# Side-chain substitutions in a minibinder against a Nocardioides SsgA family regulator

A tryptophan on a loop was the landmark of this site on the SsgA family sporulation/cell division regulator from Nocardioides. The site also took in hydrophobic strand residues and several charged side chains. The binder was a 71-residue, three-helix miniprotein. None of the designs was made or assayed, so every structure and binding effect here is a prediction.

Target sequence: MLNDGESRSTSQQIDHQISQDIVLRCVDADGRTMALTTTFGYAPSDPFAVTATFRTAWREVVWTFARELLSQGQNEPAGDGDVHIWPCLDAEGRAIVIIELASPDGELLVQAPARDVSAFLGRTHALVPNGTESAHIDVDDLIDQLLAI

Starting binder: SFTLEDAMDIFTSLLVGFYEEKEDEGMDNEEIYENAVEDLREEFEGFKDTDPEYDELFNKYKREIYEEFLG

The predicted pose of the binder on its target:
């Protein structure tokens, strides 16, 4: 045993290792846009997922969705369940990524600056390259636990 | 998962921020309240007949808008 205890802090250290504030623009039914400050997060302990955290006046709302969905949605329409993502241009010709959350229980459509999404994903890929996500499962620790009696 | 409460919470928070700017520009707070409540209604009225929690949630966030501008 290489630690002071079997479960010392390992499960408690899951934290977003990449954290990036991105200002989204929410578009309402009348086409009015409103700024929505959001924190995008990524941690190697959950290597296939990203989070978007919205801090409202009353609580935090956290969304979790696939990193690959965001990566594909930068370049072409992509969808998985309630989340649909696609590239677009805003009225001033600037590149944006549209993110739509659409479920039977709720709907939200937001626009993210494409450069901010690309920068966030680039940071996550520098930490955990695409296609290497499974290596962040601690196989040696799992094997050691299975062999211990 | 993403819920109606999540959507209303986010949207109402955005409305509060938007109308605080209008208040600073001199818009009357009773007019703000009426406009913000109508914006909330228009955004979510599609759920009124399909979500059993709609009326409770709508009234919750209507009260939050009231507290912000008229309370």
């Amino acid at each position: 045993m290489l630690n002071d205890g079997e479960s010392r802090s390992t499960s408690q250290q899951i934290d977003h290792q990449i954290s990036q504030d991105i200002v989204l623009r929410c578009v309402d039914a009348d086409g009015r846009t409103m700024a929505l400050t959001t924190t995008f997060g990524y941690a190697p302990s959950d290597p296939f997922a990203v989070t978007a955290t919205f801090r409202t006046a009353w609580r935090e709302v956290v969304w979790t969705f696939a990193r690959e969905l965001l990566s594909q949605g930068q370049n072409e329409p992509a969808g998985d369940g309630d989340v649909h993502i696609w590239p677009c241009l805003d009225a001033e010709g600037r590149a944006i990524v549209i993110i739509e959350l659409a479920s039977p229980d709720g709907e939200l459509l937001v626009q993210a600056p494409a450069r901010d999404v690309s920068a966030f994903l680039g940071r996550t890929h520098a930490l955990v390259p695409n296609g290497t996500e499974s290596a962040h499962i601690d196989v040696d620790d799992l094997i050691d636990q299975l062999l211990a009696i | 998962s993403f819920t109606l409460e999540d959507a209303m919470d986010i949207f109402t928070s955005l409305l509060v921020g938007f109308y605080e700017e209008k208040e600073d520009e001199g818009m009357d707070n009773e007019e703000i309240y009426e406009n913000a409540v109508e914006d909330l209604r228009e955004e979510f009225e599609g759920f009124k007949d399909t979500d059993p929690e709609y009326d409770e949630l709508f009234n919750k966030y209507k009260r939050e808008i009231y507290e912000e501008f008229l309370g």

Helix 1 of the binder supplied most of the starting interface. Its I10 and L14 rested on the hydrophobic strands, while D9, T12 and S13 met the target loop carrying that tryptophan, W58. Helix 2 approached the loops around target D30 and D105, and helix 3 touched W58. Each trial altered the current lead, initially this design.

## 1. L14I + F47L

L14I + F47L was expected to give a weaker binder. Binder L14 had rested against target C26, M34 and L36, and binder F47 against target D105 and G106. The variant could not be placed reliably, and this trial did not separate the two substitutions.

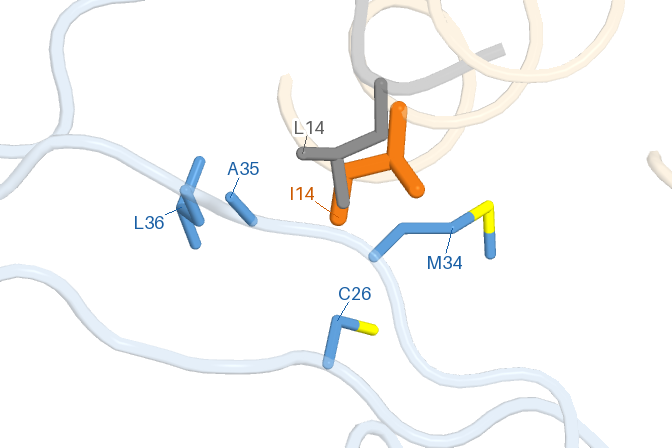
L14I beside target C26, M34 and L36, with the old side chain gray, the new one orange and target residues blue. Dashes in these pictures mark polar contacts in a single prediction; a bond that most other predictions lack is treated as absent in the text.

## 2. D39I

By the model, D39I made the design less likely to bind. This helix 2 aspartate had formed a salt bridge with target R32, despite lying near the like-charged target D30. Isoleucine offers no polar group to such neighbors, a plausible cost, though no dependable pose confirmed it.

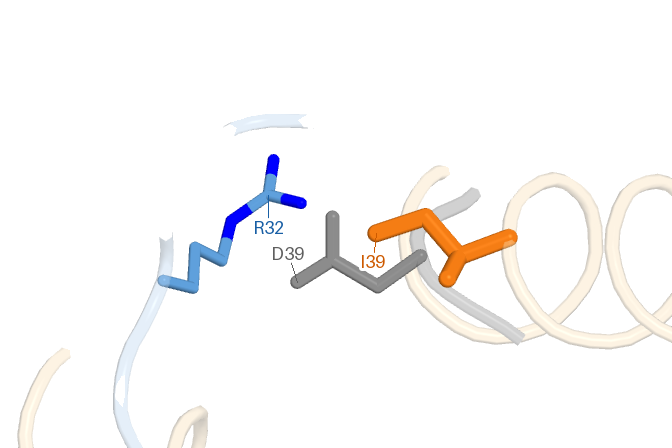
D39I beside target R32.

## 3. I10Q + Y61W

With I10Q + Y61W, the design was expected to be a far weaker binder. Binder I10 had nestled among target L36, F54, V61 and W63, while binder Y61 touched target W58. A polar amide probably suited that hydrophobic patch poorly, but the variant's placement was uncertain and Y61W may have contributed.

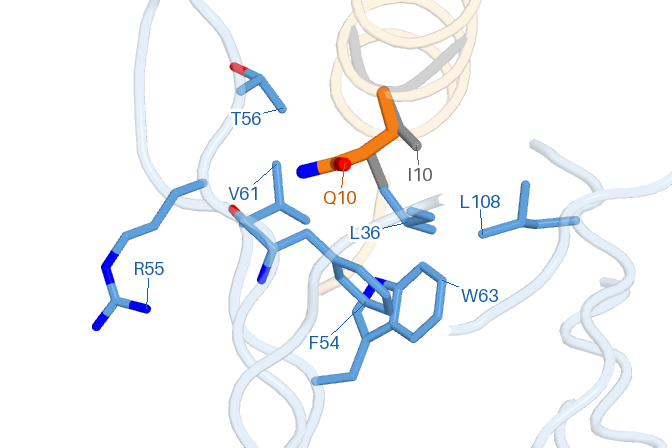
I10Q, overlaid on the earlier design's pose, among target L36, F54, V61 and W63.

## 4. L14I

L14I alone was expected to yield a weaker binder, and its position on the target was unresolved. Isoleucine keeps leucine's size but branches closer to the backbone. The surface formed by target C26, M34 and L36 may prefer leucine's shape, or the branching may have strained helix 1.

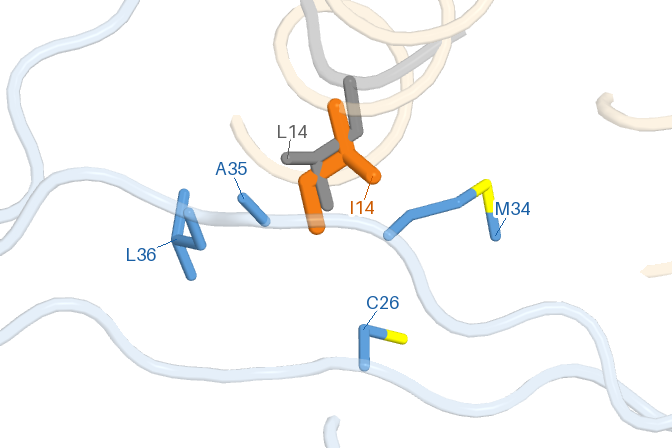
L14I against target C26, M34 and L36.

## 5. D51E

D51E left the design about as likely to bind, by the model, and was not kept. Both acids in this binder loop lay near target D105, so lengthening the side chain left the like-charge pairing in place.

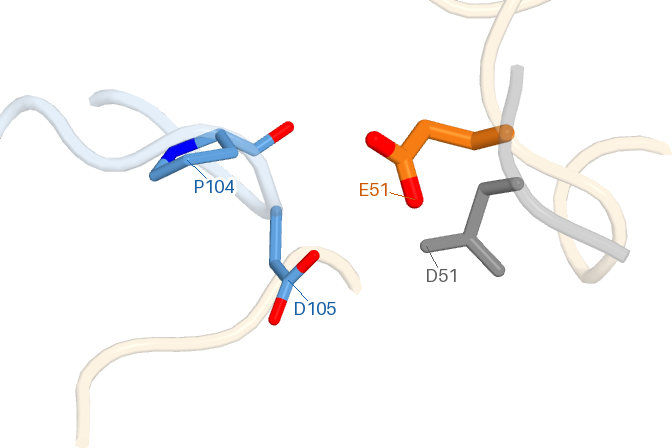
D51E near target P104 and D105.

## 6. D39Y

The D39Y variant was expected to bind about as well as the current lead, which stayed in place. Tyrosine exchanged the salt bridge to target R32 for a hydrogen bond to target D28 and packing against both, and removed a negative charge near target D30. Elsewhere, binder F2 lost contact with target W63, and binder F18 with target R32. Gains and losses apparently balanced.

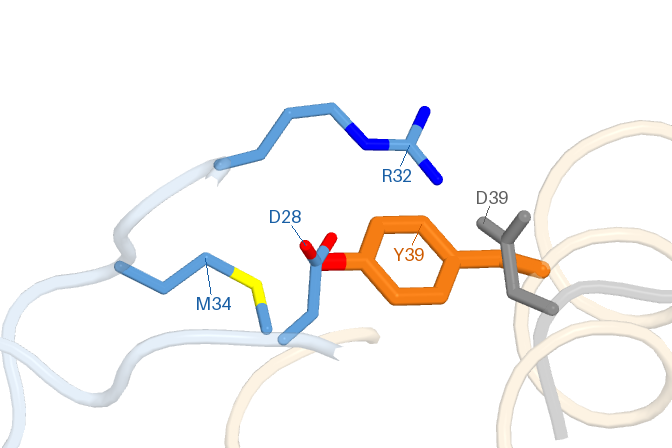
D39Y with target D28, R32 and M34.

## 7. F18R

F18R was expected to produce a far stronger binder and became the current lead. The helix 1 phenylalanine had leaned on target R32 and M34. Arginine kept the M34 contact and added a salt bridge to target D28. Its long stem and charged tip seemed to suit this mixed surface well enough to outweigh the nearby positive charge of R32.

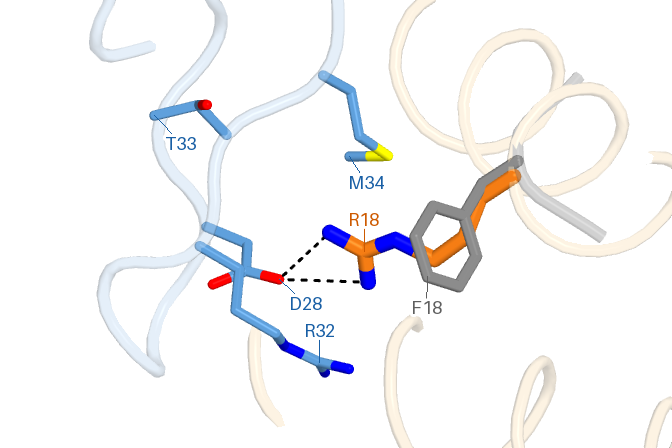
F18R with target D28, R32 and M34.

## 8. T12M

T12M made binding far less likely, by the model. Both side chains touched target W58, so that contact did not explain the drop. Elsewhere, binder L4 lost its backbone hydrogen bond to target D105, binder D9 its hydrogen bond to target T56, and binder L15 its contact with target M34. The longer methionine may have shifted helix 1.

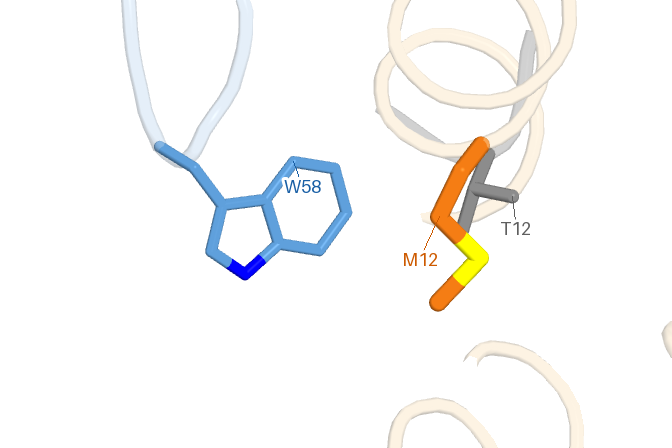
T12M beside target W58.

## 9. D39W + F47G

A far weaker binder was expected from D39W + F47G. Tryptophan gave up the salt bridge to target R32, hydrogen-bonded to target D28 and lay against D28, R32 and M34, while binder R18 lost its bridge to D28. Glycine kept none of phenylalanine's contacts with target P104, G106 and E107, and could also have loosened helix 2. Either substitution might have been responsible.

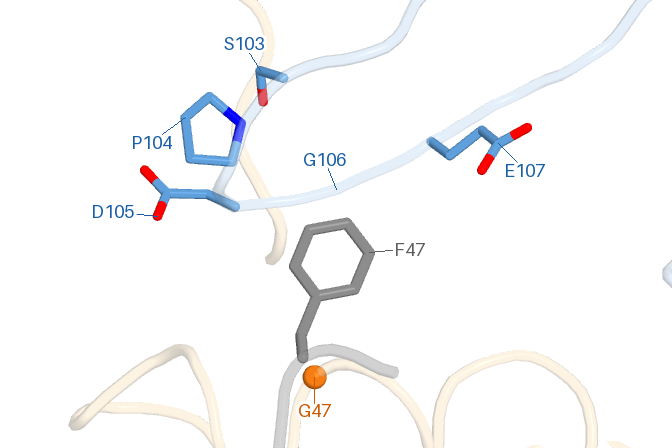
F47G beside target P104, G106 and E107.

## 10. D9K

The D9K variant was less likely to bind, by the model. Aspartate had hydrogen-bonded to target T56, touched W58 and formed a salt bridge with R59. Lysine instead lay against target R59 and V61, setting positive charge beside positive charge. Binder D6 also lost its bridge to R59, and binder L4 and L15 lost contacts. A new contact between binder V16 and target W58 evidently did not compensate.

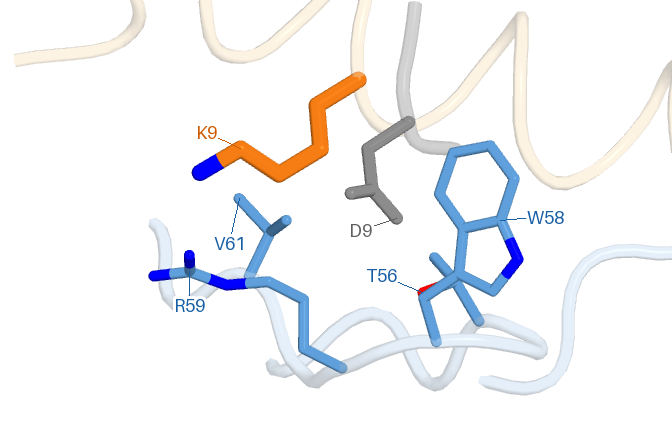
D9K with target T56, W58, R59 and V61.

## 11. S13T + R18Y

S13T + R18Y was expected to make a far weaker binder. Threonine still touched target T56 but lacked serine's hydrogen bond to the target A57 backbone. Tyrosine lay on target R32 and M34 without arginine's bridge to D28. Binder S1, F2 and Y19 gained hydrogen bonds, while D9 and F11 lost packing. The two missing polar links probably mattered, in shares this trial could not assign.

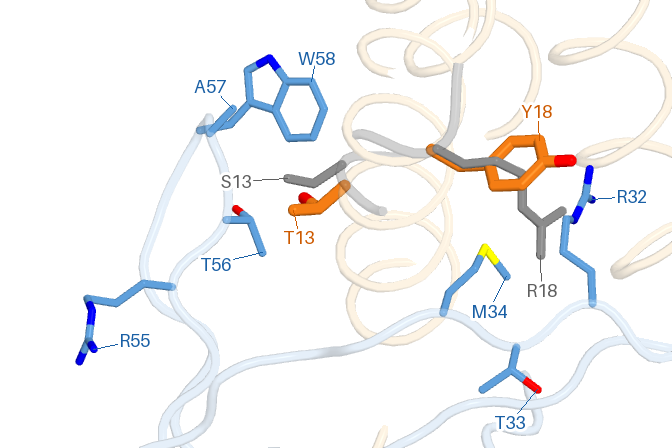
S13T + R18Y with target R32, M34, T56 and A57.

## 12. E42K

By the model, E42K made the design more likely to bind, and it joined F18R in the current lead. The helix 2 glutamate had sat near target D30, and lysine formed a salt bridge with that residue. Turning repulsion into attraction was the likely benefit.

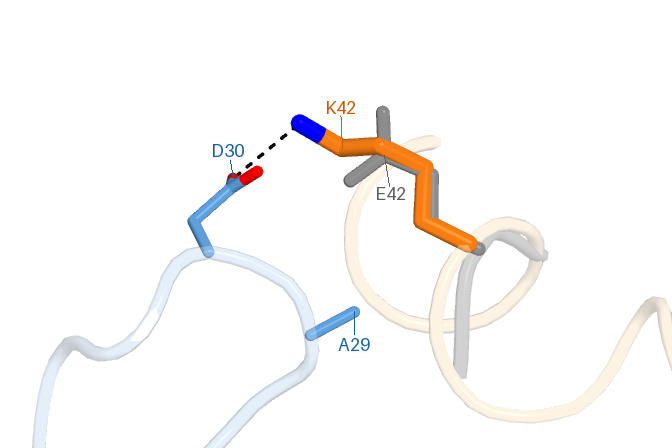
E42K beside target A29 and D30.

## 13. S13A + R18D

The S13A + R18D variant was far less likely to bind, by the model, and had no trustworthy bound structure. Alanine lacked the hydroxyl that had bonded to the target A57 backbone. Aspartate put a negative charge where arginine had paired with target D28. Either change could have hurt.

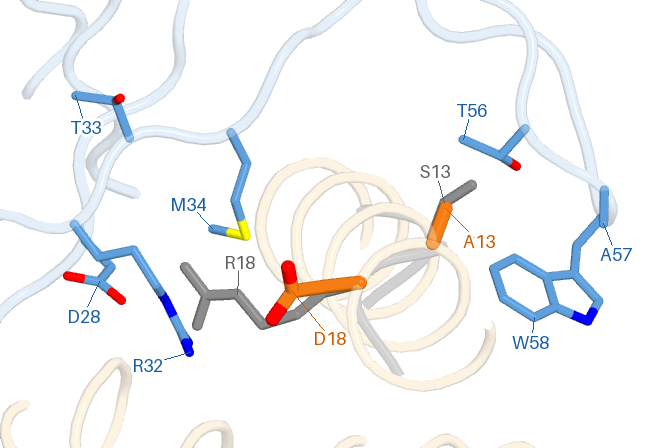
S13A + R18D with target D28, R32, T56 and A57.

## 14. R18W

R18W was expected to give a weaker binder. Tryptophan covered target R32 and M34, much as the starting phenylalanine had, but forfeited the salt bridge to target D28. Binder E43 gained contact with D28, and binder F11 lost contact with target C26. Aromatic bulk appeared to be no substitute for the charge pair.

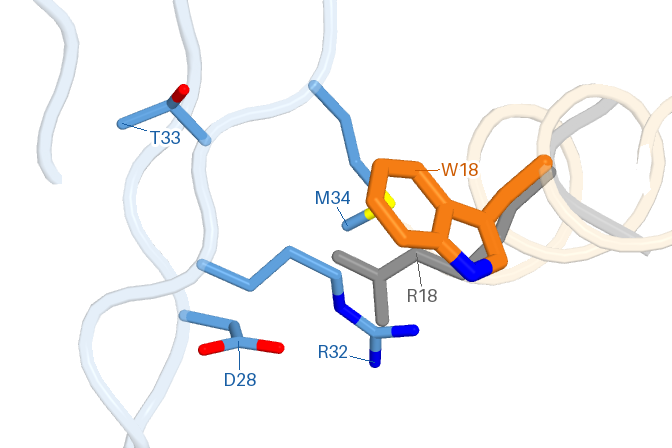
R18W with target D28, R32 and M34.

## 15. V16F + E43Q

A stronger binder was expected from V16F + E43Q, and both substitutions entered the current lead. Valine had only grazed target W58, whereas phenylalanine lay against both A57 and W58. Glutamine preserved glutamate's hydrogen bond to the target A29 backbone while removing a charge near target D28 and D30. Binder F11 lost its contact with target C26. Added packing, reduced repulsion or both could explain the gain.

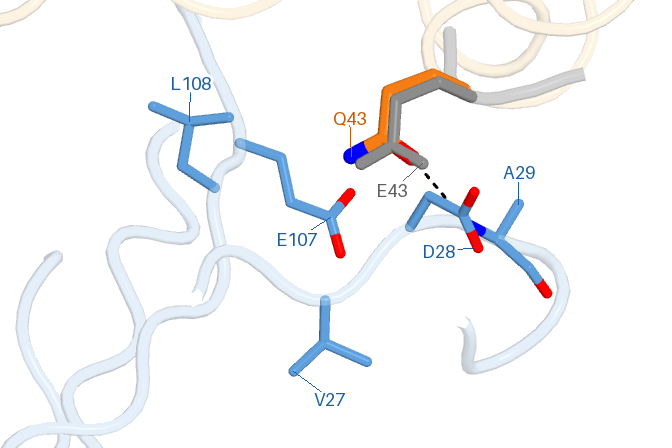
E43Q near target D28, A29 and E107.

## 16. S13L

With S13L, binding became far less likely, by the model. Leucine touched target T56 but could not hydrogen-bond to the A57 backbone. Binder D9, L15 and F16 also lost contacts with target W58, M34 and A57, respectively. This single substitution suggested that the position needed serine's small size, its hydroxyl or both.

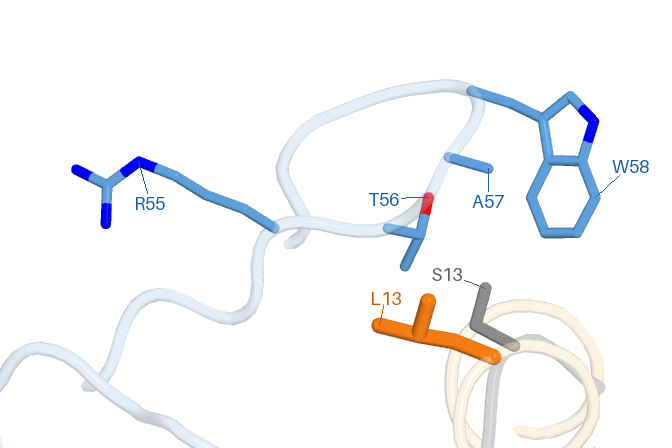
S13L beside target T56, A57 and W58.

## 17. R18Y

R18Y alone was expected to yield a weaker binder. Tyrosine retained contact with target R32 and M34 but lost the bridge to D28, and binder F2 parted from target W63. The drop was smaller than with S13T + R18Y, hinting that threonine had carried its own cost, although the two trials began from different leads.

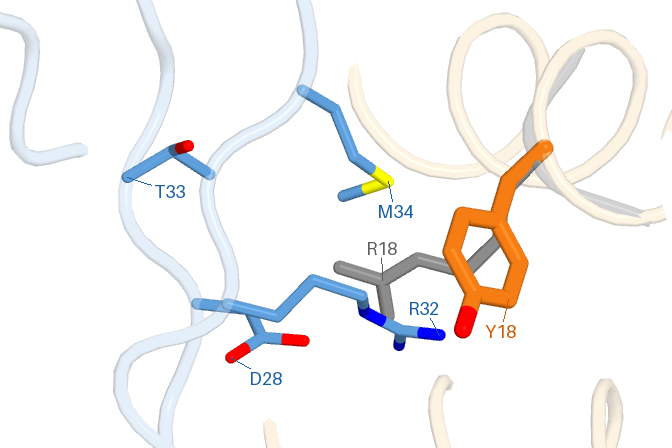
R18Y with target D28, R32 and M34.

## 18. E64M

E64M left the expected binding strength essentially unchanged and was not adopted. Glutamate and methionine both rested against target W58 from helix 3, suggesting that this contact did not depend on charge.

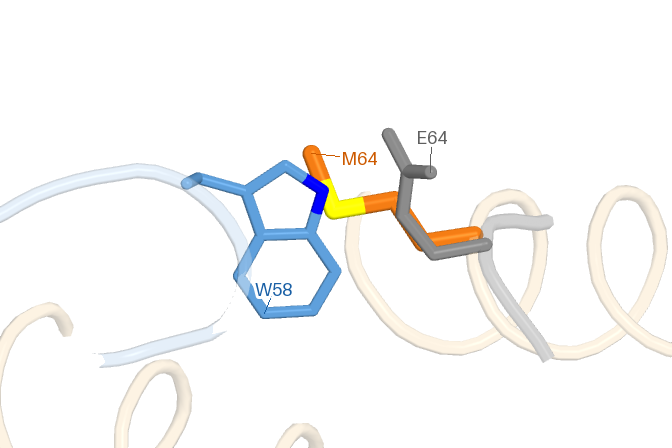
E64M beside target W58.

## The final design and what the target wants

The best design carried V16F + F18R + E42K + E43Q. It was expected to be a far stronger binder than the start, and its interface was predicted with confidence.

Final binder: SFTLEDAMDIFTSLLFGRYEEKEDEGMDNEEIYENAVEDLRKQFEGFKDTDPEYDELFNKYKREIYEEFLG

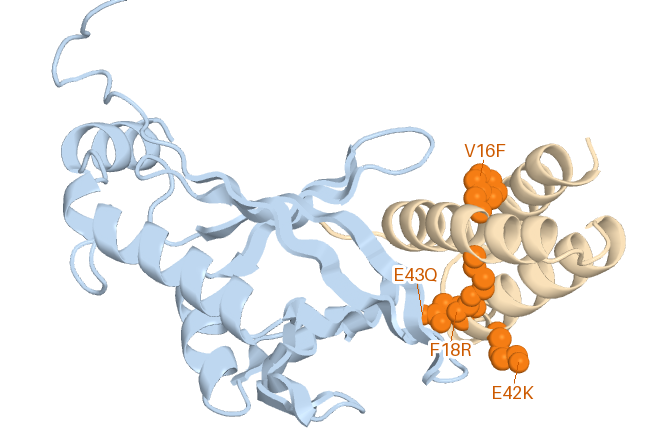
The final complex, with the target pale blue, the binder pale orange and side chains that differ from the start as orange spheres.

The predictions favored an interface carried by binder helix 1, with hydrophobic I10 and L14 on the target's strands. Against the target's W58 loop, they favored an acid at binder position 9 to meet target R59, threonine over methionine at 12, and serine at 13 to bond with the target A57 backbone. Positive side chains suited the target's acidic stretch, with binder R18 pairing with D28 and binder K42 with D30. Binder F16 and Q43 were favored together, but never tried separately.

The predictions argued against isoleucine at binder position 14 or 39, lysine at 9, bulk at 13 and aromatic rings at 18. A polar residue at 10, an acid at 18 and smaller side chains at 47 also fared poorly, though only in paired substitutions. Binder positions 51 and 64 tolerated the one change tried at each.